The target is a bacterial GNAT family N-acetyltransferase.

Target sequence: MMLEVNHQEDSVIFDTLVAGVREHKYEHMGPEDTKPLSVVCRDEQGTIIGGIAGRTIYRNFLIEVLWVDKASRGSGLGRQLMASAELEAKKRGCVVAQLDTLDYQAPEFYKKLGFKVVGSVAAFPGSPERIFLTKEY

Starting minibinder: MLFYVPVNDDITEKLVERLLESLKEFRGSPVAYRYVTKKGQRYAELDIYEGDISHIVNFLANN

Predicted complex (target, then binder):
């Protein structure tokens, strides 16, 4: 047995580990895999000025990132991106969405969109509070 | 680490009890916990580790 520490991205290592996790998951949850989901907004030049991305699995929408360019903030674009992504997630059969955010990353925005706080990890030196939110569909 | 679940009513309190049993089965050991109040909001304070978080959030999202 030999342990190796790696400091660089390696898709062969990652894909091997994911395949092993997938086999274990199938034994316990059934054969469903994650499906990527993203919605992007582009300006007239084709530049992405905002987007939301995540995955769907087991009727859950797992939201991983939502970003709106600084110049476009306050325009309602974040809400539009969320609504569009939620529409697709519901078409896939999702009944709940999950996300987490840090206390300085505007948790009130998600609450206004109907997300509720289900838990948090307290801040400690060098680490902000982490806030976990869900939304039922 | 300490994980805080807001407890606003009896339904949520029962959900936390179910979570604690589910988490005990997931970990193979009991989870230390207590109820606390912070700024007028009641919480279940769970003593967990990082690997417990996805189990907890998935449980709360789907129950």
């Amino acid at each position: 047995m030999m342990l190796e520490v790696n400091h660089q991205e390696d898709s062969v290592i990652f894909d091997t580990l994911v395949a092993g996790v997938r086999e274990h998951k199938y034994e316990h949850m059934g054969p469903e895999d994650t499906k990527p989901l993203s919605v992007v907004c582009r300006d007239e030049q084709g530049t992405i000025i905002g987007g939301i991305a995540g995955r769907t699995i087991y009727r859950n929408f797992l939201i991983e990132v939502l970003w709106v360019d600084k110049a476009s903030r306050g325009s309602g674009l974040g809400r539009q991106l969320m609504a569009s992504a939620e529409l697709e997630a519901k078409k896939r059969g999702c009944v709940v969405a999950q996300l987490d955010t840090l206390d300085y990353q505007a948790p009130e925005f998600y609450k206004k969109l109907g997300f509720k706080v289900v838990g948090s990890v307290a801040a400690f030196p060098g680490s902000p509070e982490r806030i976990f939110l869900t939304k039922e569909y | 680490m300490l994980f805080y679940v807001p407890v606003n009513d009896d339904i949520t309190e029962k959900l936390v009890e179910r979570l604690l049993e589910s988490l005990k089965e997931f970990r193979g050991s009991p989870v230390a916990y207590r109820y606390v109040t912070k700024k007028g909001q009641r919480y279940a304070e769970l003593d967990i580790y990082e690997g417990d978080i996805s189990h907890i959030v998935n449980f709360l999202a789907n129950n």

Every structure and outcome described here is computed, and none has been measured.

## Variant 1: N58R

Q: What does N58R, in the binder's second helix, do to the starting design?

A: It is predicted to destabilize the complex severely. Asn58 hydrogen-bonds to the target's Gln98, whereas the arginine variant has no reliably modelled binding mode. A long, charged side chain may be unable to stand in for the short amide. The starting design remains the template.

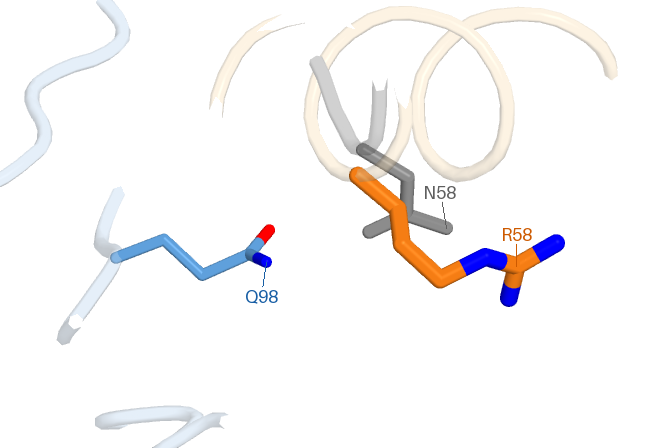
N58R beside the target's Gln98, with the old side chain gray, the new one orange and target residues blue. These views use one predicted model apiece and draw its polar contacts as dashes; some don't hold up in repeat predictions, and the text doesn't count them.

## Variant 2: F3L

Q: Can leucine replace phenylalanine in the binder's first strand, as in F3L?

A: F3L comes out far behind in the prediction. The Phe3 ring lies against the target's Gly119, Ser120, Val121 and Phe132, and with leucine the binder cannot be placed with confidence. Leucine is also hydrophobic, so the ring's size and flat face probably matter.

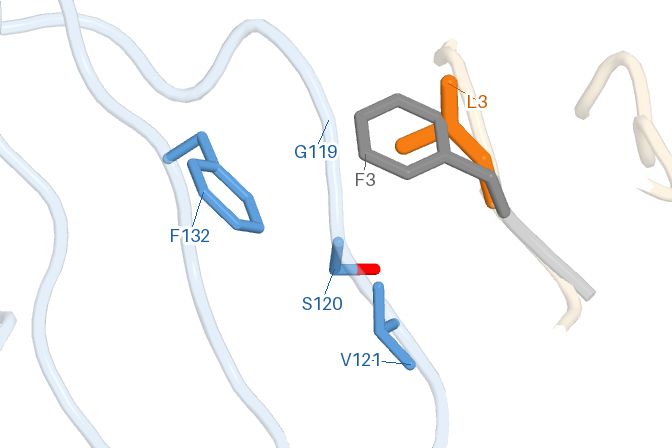
F3L laid onto the earlier design's pose, with the target's Gly119, Ser120, Val121 and Phe132.

## Variant 3: D10S

Q: What follows from D10S, in the loop after the binder's first strand?

A: It is predicted to improve binding. Asp10 has no consistent partner on the target, and Ser10 only grazes the target's Lys116. The clearer gains lie nearby, where the binder's Pro6 now packs against the target's Val117, and its Ile11 against Val118. Serine may let the loop settle closer to these hydrophobic residues. The D10S design becomes the template.

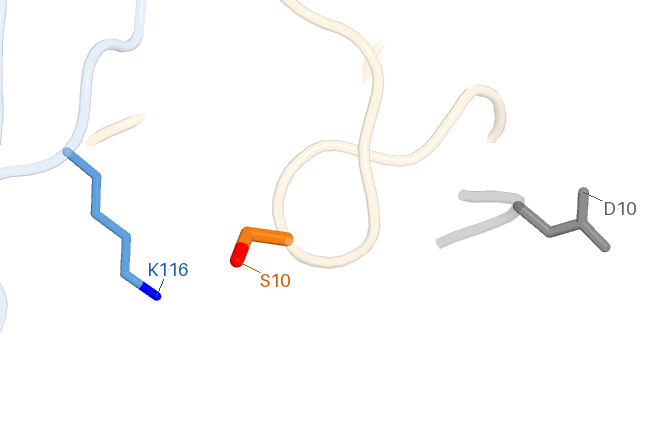
D10S near the target's Lys116, with the old binder laid onto the new pose.

## Variant 4: M1P

Q: How does M1P, at the binder's N-terminus, compare with the new template?

A: Predicted binding is essentially unchanged. Met1 rests on the target's Val121, while proline only brushes it, which suggests that this terminal contact contributes little. The template keeps methionine.

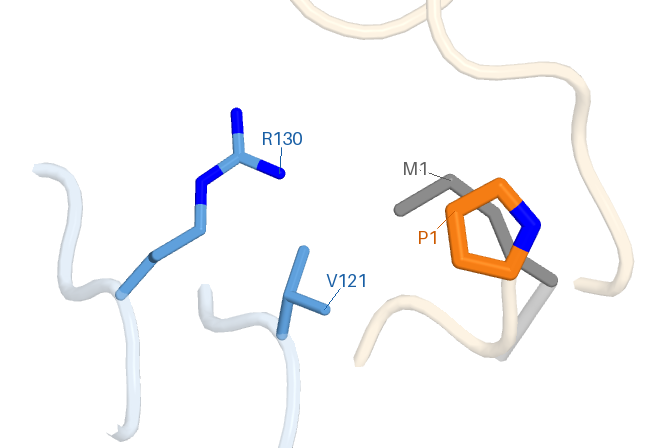
M1P with the target's Val121 and Arg130.

## Variant 5: I53S

Q: What is the effect of I53S, in the binder's second helix?

A: It is predicted to impair binding greatly. Ile53 packs against the target's Phe132, which serine hardly reaches, and the salt bridge from the binder's Glu50 to the target's Arg130 also disappears. A small polar side chain probably leaves the ring poorly covered and loosens this end of the helix. Ile53 stays.

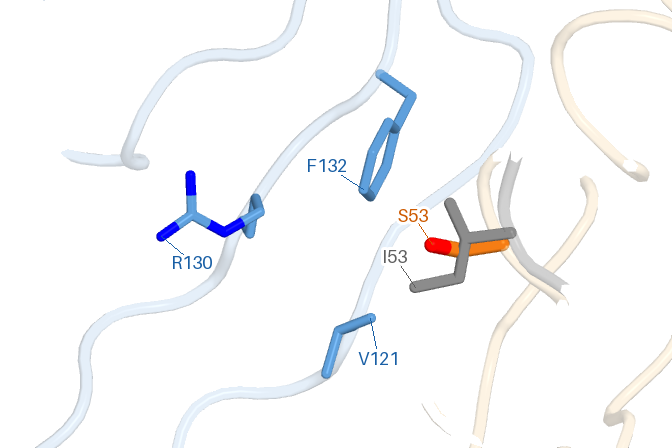
I53S with the target's Val121, Arg130 and Phe132.

## Variant 6: E50K

Q: What happens when E50K reverses a charge in the same helix?

A: The variant comes out behind in the prediction. Glu50 forms a salt bridge with the target's Arg130, but Lys50 finds no lasting contact. Two positive side chains cannot pair in this way, so the missing bridge is the likely cost. The template is unchanged.

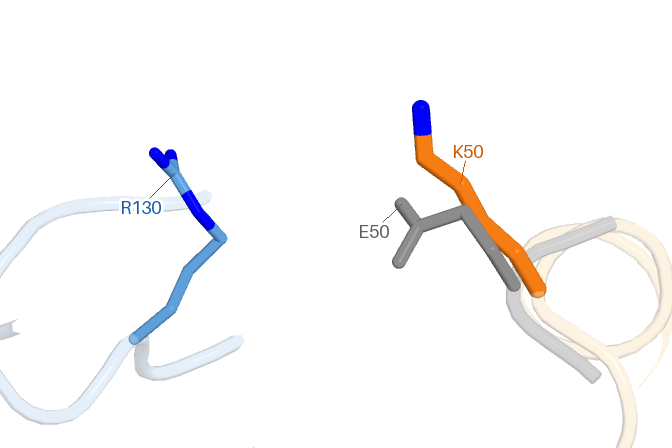
E50K beside the target's Arg130.

## Variant 7: E50F

Q: And if that binder position becomes aromatic, with E50F?

A: A large destabilization of the complex is predicted. The bridge to the target's Arg130 is gone, Phe50 makes no stable contact in its place, and the binder's Ile11 loses the target's Val118. An aromatic ring can stack on arginine, but this one does not. With the lysine result, this suggests that the position needs its negative charge, and Glu50 stays.

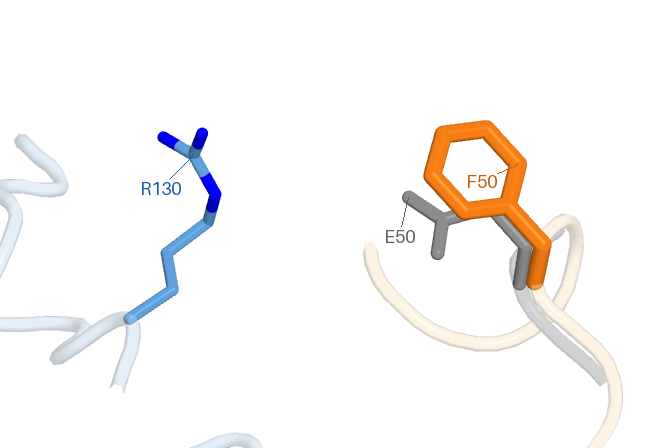
E50F beside the target's Arg130.

## Variant 8: N58L

Q: How does the binder fare with N58L, late in its second helix?

A: This edit is predicted to impair binding. The hydrogen bond from Asn58 to the target's Gln98 gives way to glancing contacts with the target's Met29, Asn60 and Gln98. Leucine is near asparagine in size, but its side chain cannot hydrogen-bond. Since arginine also falls behind, the site seems to suit a residue that is both compact and polar. Asn58 is retained.

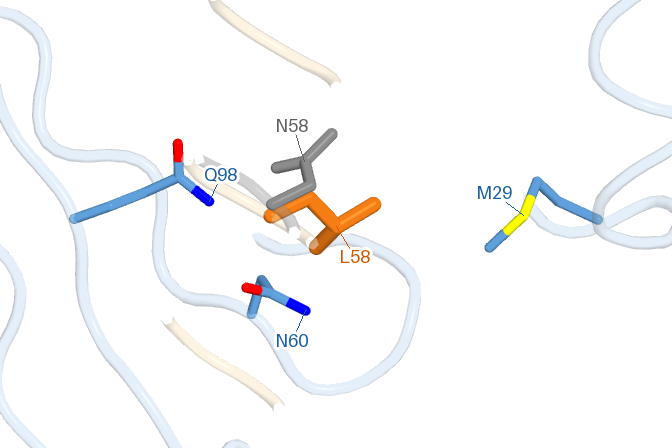
N58L with the target's Met29, Asn60 and Gln98.

## Variant 9: F3N

Q: What does F3N do, placing an amide in the binder's first strand?

A: The prediction puts it far behind the template. Phe3 covers the target's Gly119 to Val121 and Phe132, while the asparagine variant yields no trustworthy docked structure. Asparagine and leucine differ in polarity, yet both cost heavily, which points to the missing ring as the shared cause. Phe3 stays.

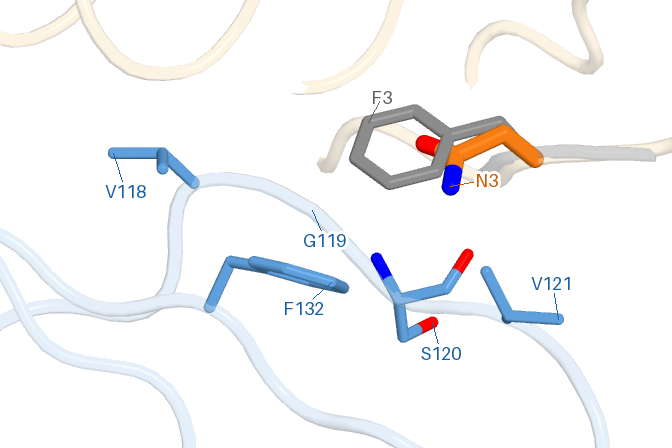
F3N laid onto the earlier design's pose, with the target's Val118, Gly119, Ser120, Val121 and Phe132.

## Variant 10: V5K

Q: What comes of V5K, further along the same strand?

A: It is predicted to destabilize the complex markedly. Valine and lysine alike only skim the target's Val118 and Gly119, but their neighbors shift. The binder's Leu2 gains a backbone hydrogen bond to the target's Ala122, while Phe3 loses the target's Val121 and Pro6 loses Val117 and Val118. Valine favors strand conformations and may hold these neighbors in place. The edit is dropped.

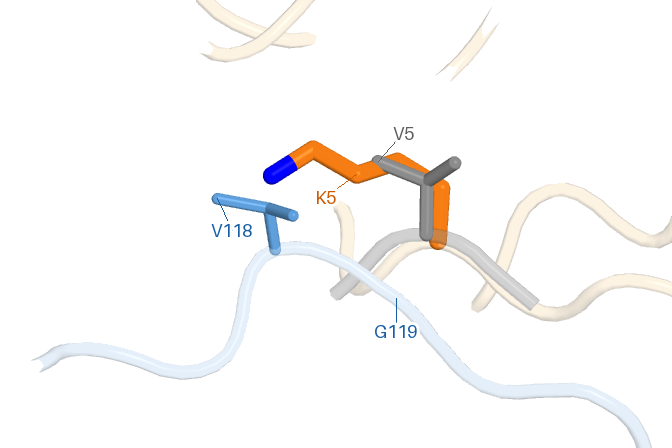
V5K with the target's Val118 and Gly119.

## Variant 11: A32E

Q: What does A32E do, adding a negative charge to a binder loop?

A: It comes out ahead in the prediction. Neither alanine nor glutamate makes a persistent contact with the target, so the contacts do not explain the gain. An effect on the binder's own fold or overall charge is possible. The template now carries D10S/A32E.

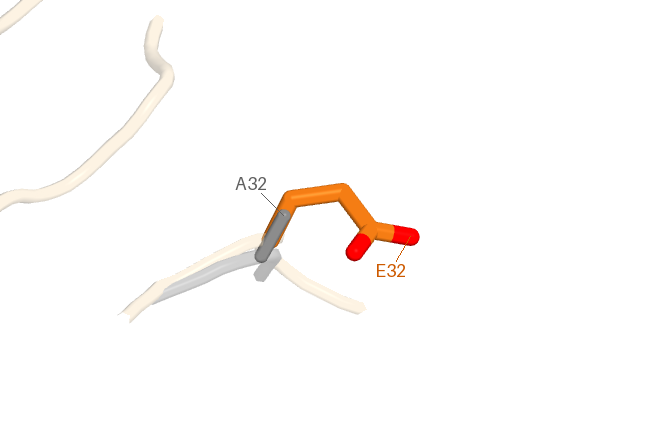
A32E, with no target residue close enough to be drawn.

## Variant 12: P6K

Q: How does this template respond to P6K, in its first strand?

A: Binding is predicted to be strongly impaired. Pro6 nestles against the target's Val117 and Val118, whereas Lys6 makes a backbone hydrogen bond to Val118 instead. Replacing proline frees a backbone NH and relaxes the chain, but the new bond apparently cannot make up for the rigid, nonpolar ring. Pro6 is kept.

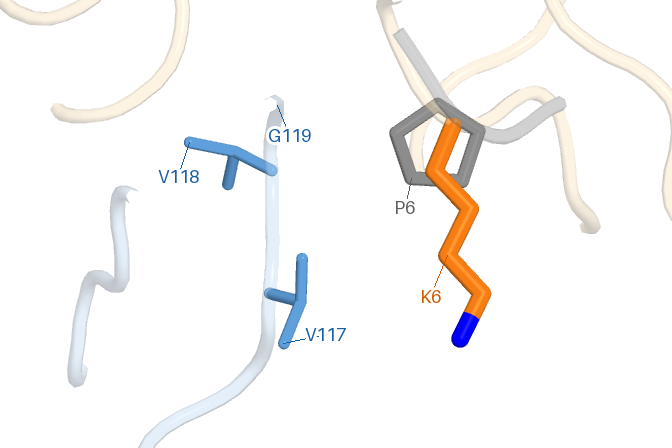
P6K with the target's Val117, Val118 and Gly119.

## Variant 13: I11N

Q: What is the result of I11N, in the loop after that strand?

A: The variant is predicted to destabilize the complex. Ile11 leans on the target's Val118, while Asn11 has no regular target contact. The binder's Pro6 also loses Val118, and its Val57 loses the target's Gln98. Isoleucine probably helps hold together a hydrophobic cluster that a polar amide cannot support, and it stays in the template.

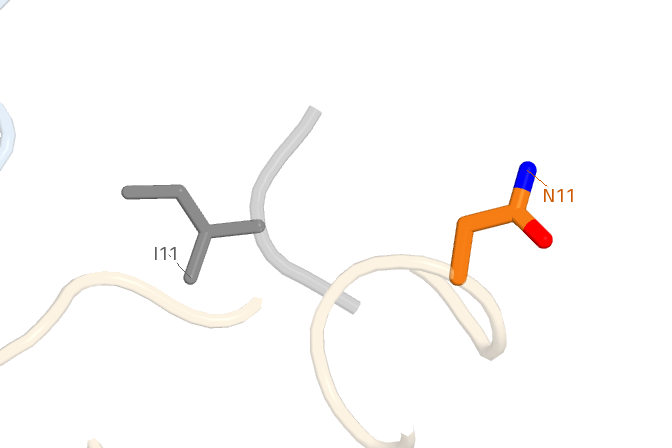
I11N with the old binder laid onto the new pose and no target residue close enough to be drawn.

## Variant 14: L60W

Q: What happens with L60W, near the end of the binder's second helix?

A: It falls far behind in the prediction. Leu60 packs against the target's Val118, but with tryptophan the modelled position of the binder is uncertain. The binder's Pro6, Ile11 and Val57 also gather around Val118, so there may be no room for a bulky indole. Leu60 stays.

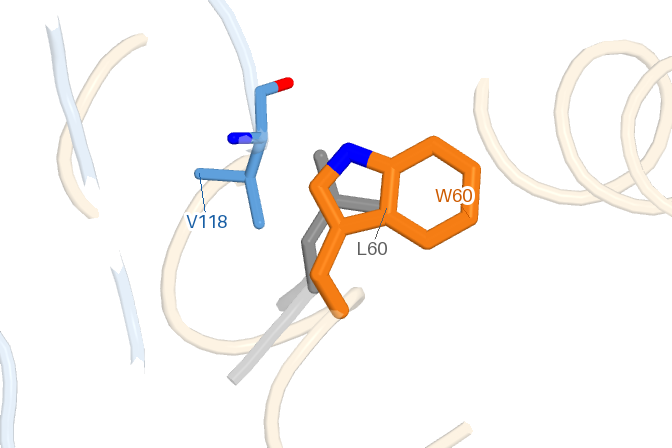
L60W beside the target's Val118.

## Variant 15: I53M

Q: How does I53M fare, exchanging one hydrophobic residue for another in that helix?

A: A large impairment of binding is predicted. Methionine packs against the target's Phe132 as isoleucine does, but the binder's Val57 no longer rests on the target's Gln98. The contacts only partly explain so large a cost. A longer, flexible side chain may seat the helix differently. The edit is not carried forward.

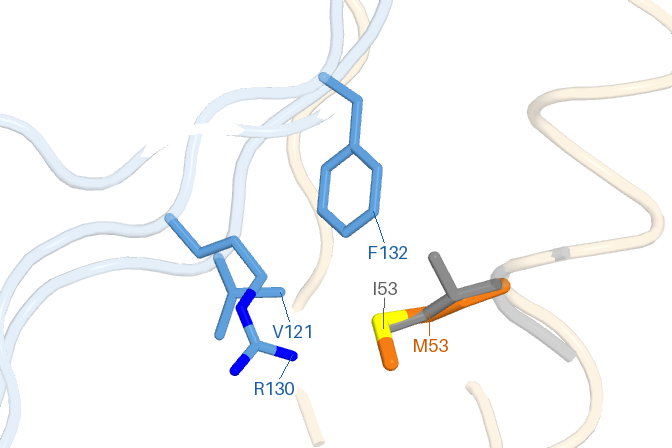
I53M with the target's Val121, Arg130 and Phe132.

## Variant 16: I53V

Q: What about I53V, which shortens the same binder side chain by one carbon?

A: It comes out behind in the prediction, though by less than serine or methionine. Val53 still meets the target's Phe132, and the binder's Val57 again loses the target's Gln98. Valine shares isoleucine's branching near the backbone, which may explain the milder cost. Together, these variants suggest that both shape and length matter, and Ile53 stays.

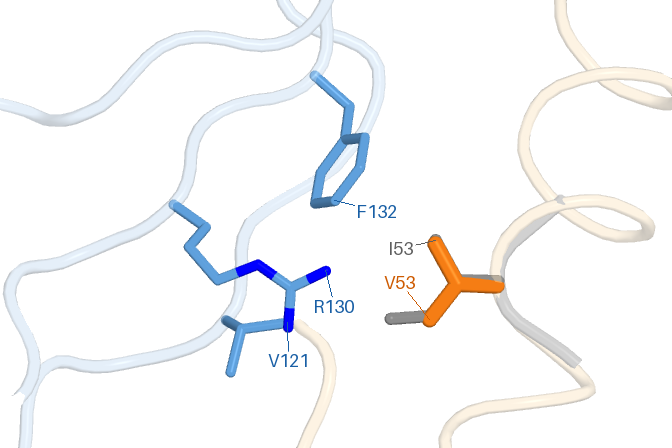
I53V with the target's Val121, Arg130 and Phe132.

## What the target wants

The best design carries D10S/A32E. It comes out far ahead of the start in the prediction, and its interface is modelled with confidence.

Final sequence: MLFYVPVNDSITEKLVERLLESLKEFRGSPVEYRYVTKKGQRYAELDIYEGDISHIVNFLANN

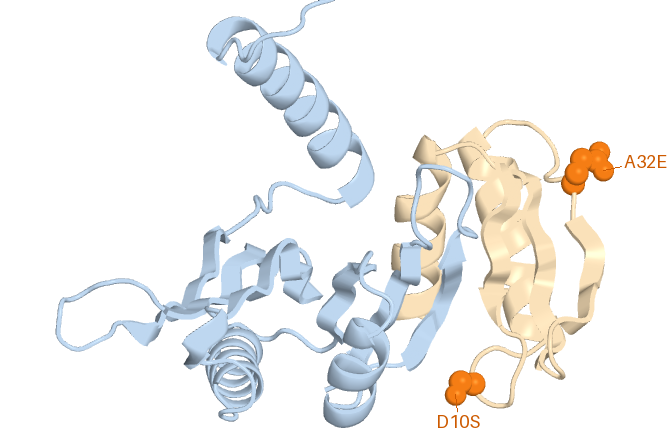
The final complex, with the target pale blue, the binder pale orange and the side chains changed by D10S/A32E as orange spheres.

The predictions favor a binder that lays a strand and a helix against the target's strands. On the binder's strand, they favor an aromatic Phe3 over the target's Gly119 to Val121 and Phe132, with Val5 and Pro6 following it and the Tyr4 backbone hydrogen-bonded to the target's Ser120. Met1 appears less demanding. The target's Val118 suits moderately sized nonpolar partners, supplied by the binder's Pro6, Ile11, Val57 and Leu60.

On the helix, the predictions favor Ile53 against the target's Phe132, an acidic Glu50 opposite Arg130, and a short polar Asn58 at Gln98. The binder's Ala61 packs against the target's Val96, Gln98 and Thr134, and its Asn62 hydrogen-bonds to the target's Asn60, though neither is varied here.

The predictions disfavor losing the ring at binder position 3, lysine at 5 or 6, a polar residue at 11, extra bulk at 60, and giving up the polar pairings at 50 and 58. Even similar hydrophobic residues fall short at 53. Both predicted gains, Ser10 and Glu32, lie in loops with little or no direct target contact, so such positions are worth exploring while the main contacts are kept intact.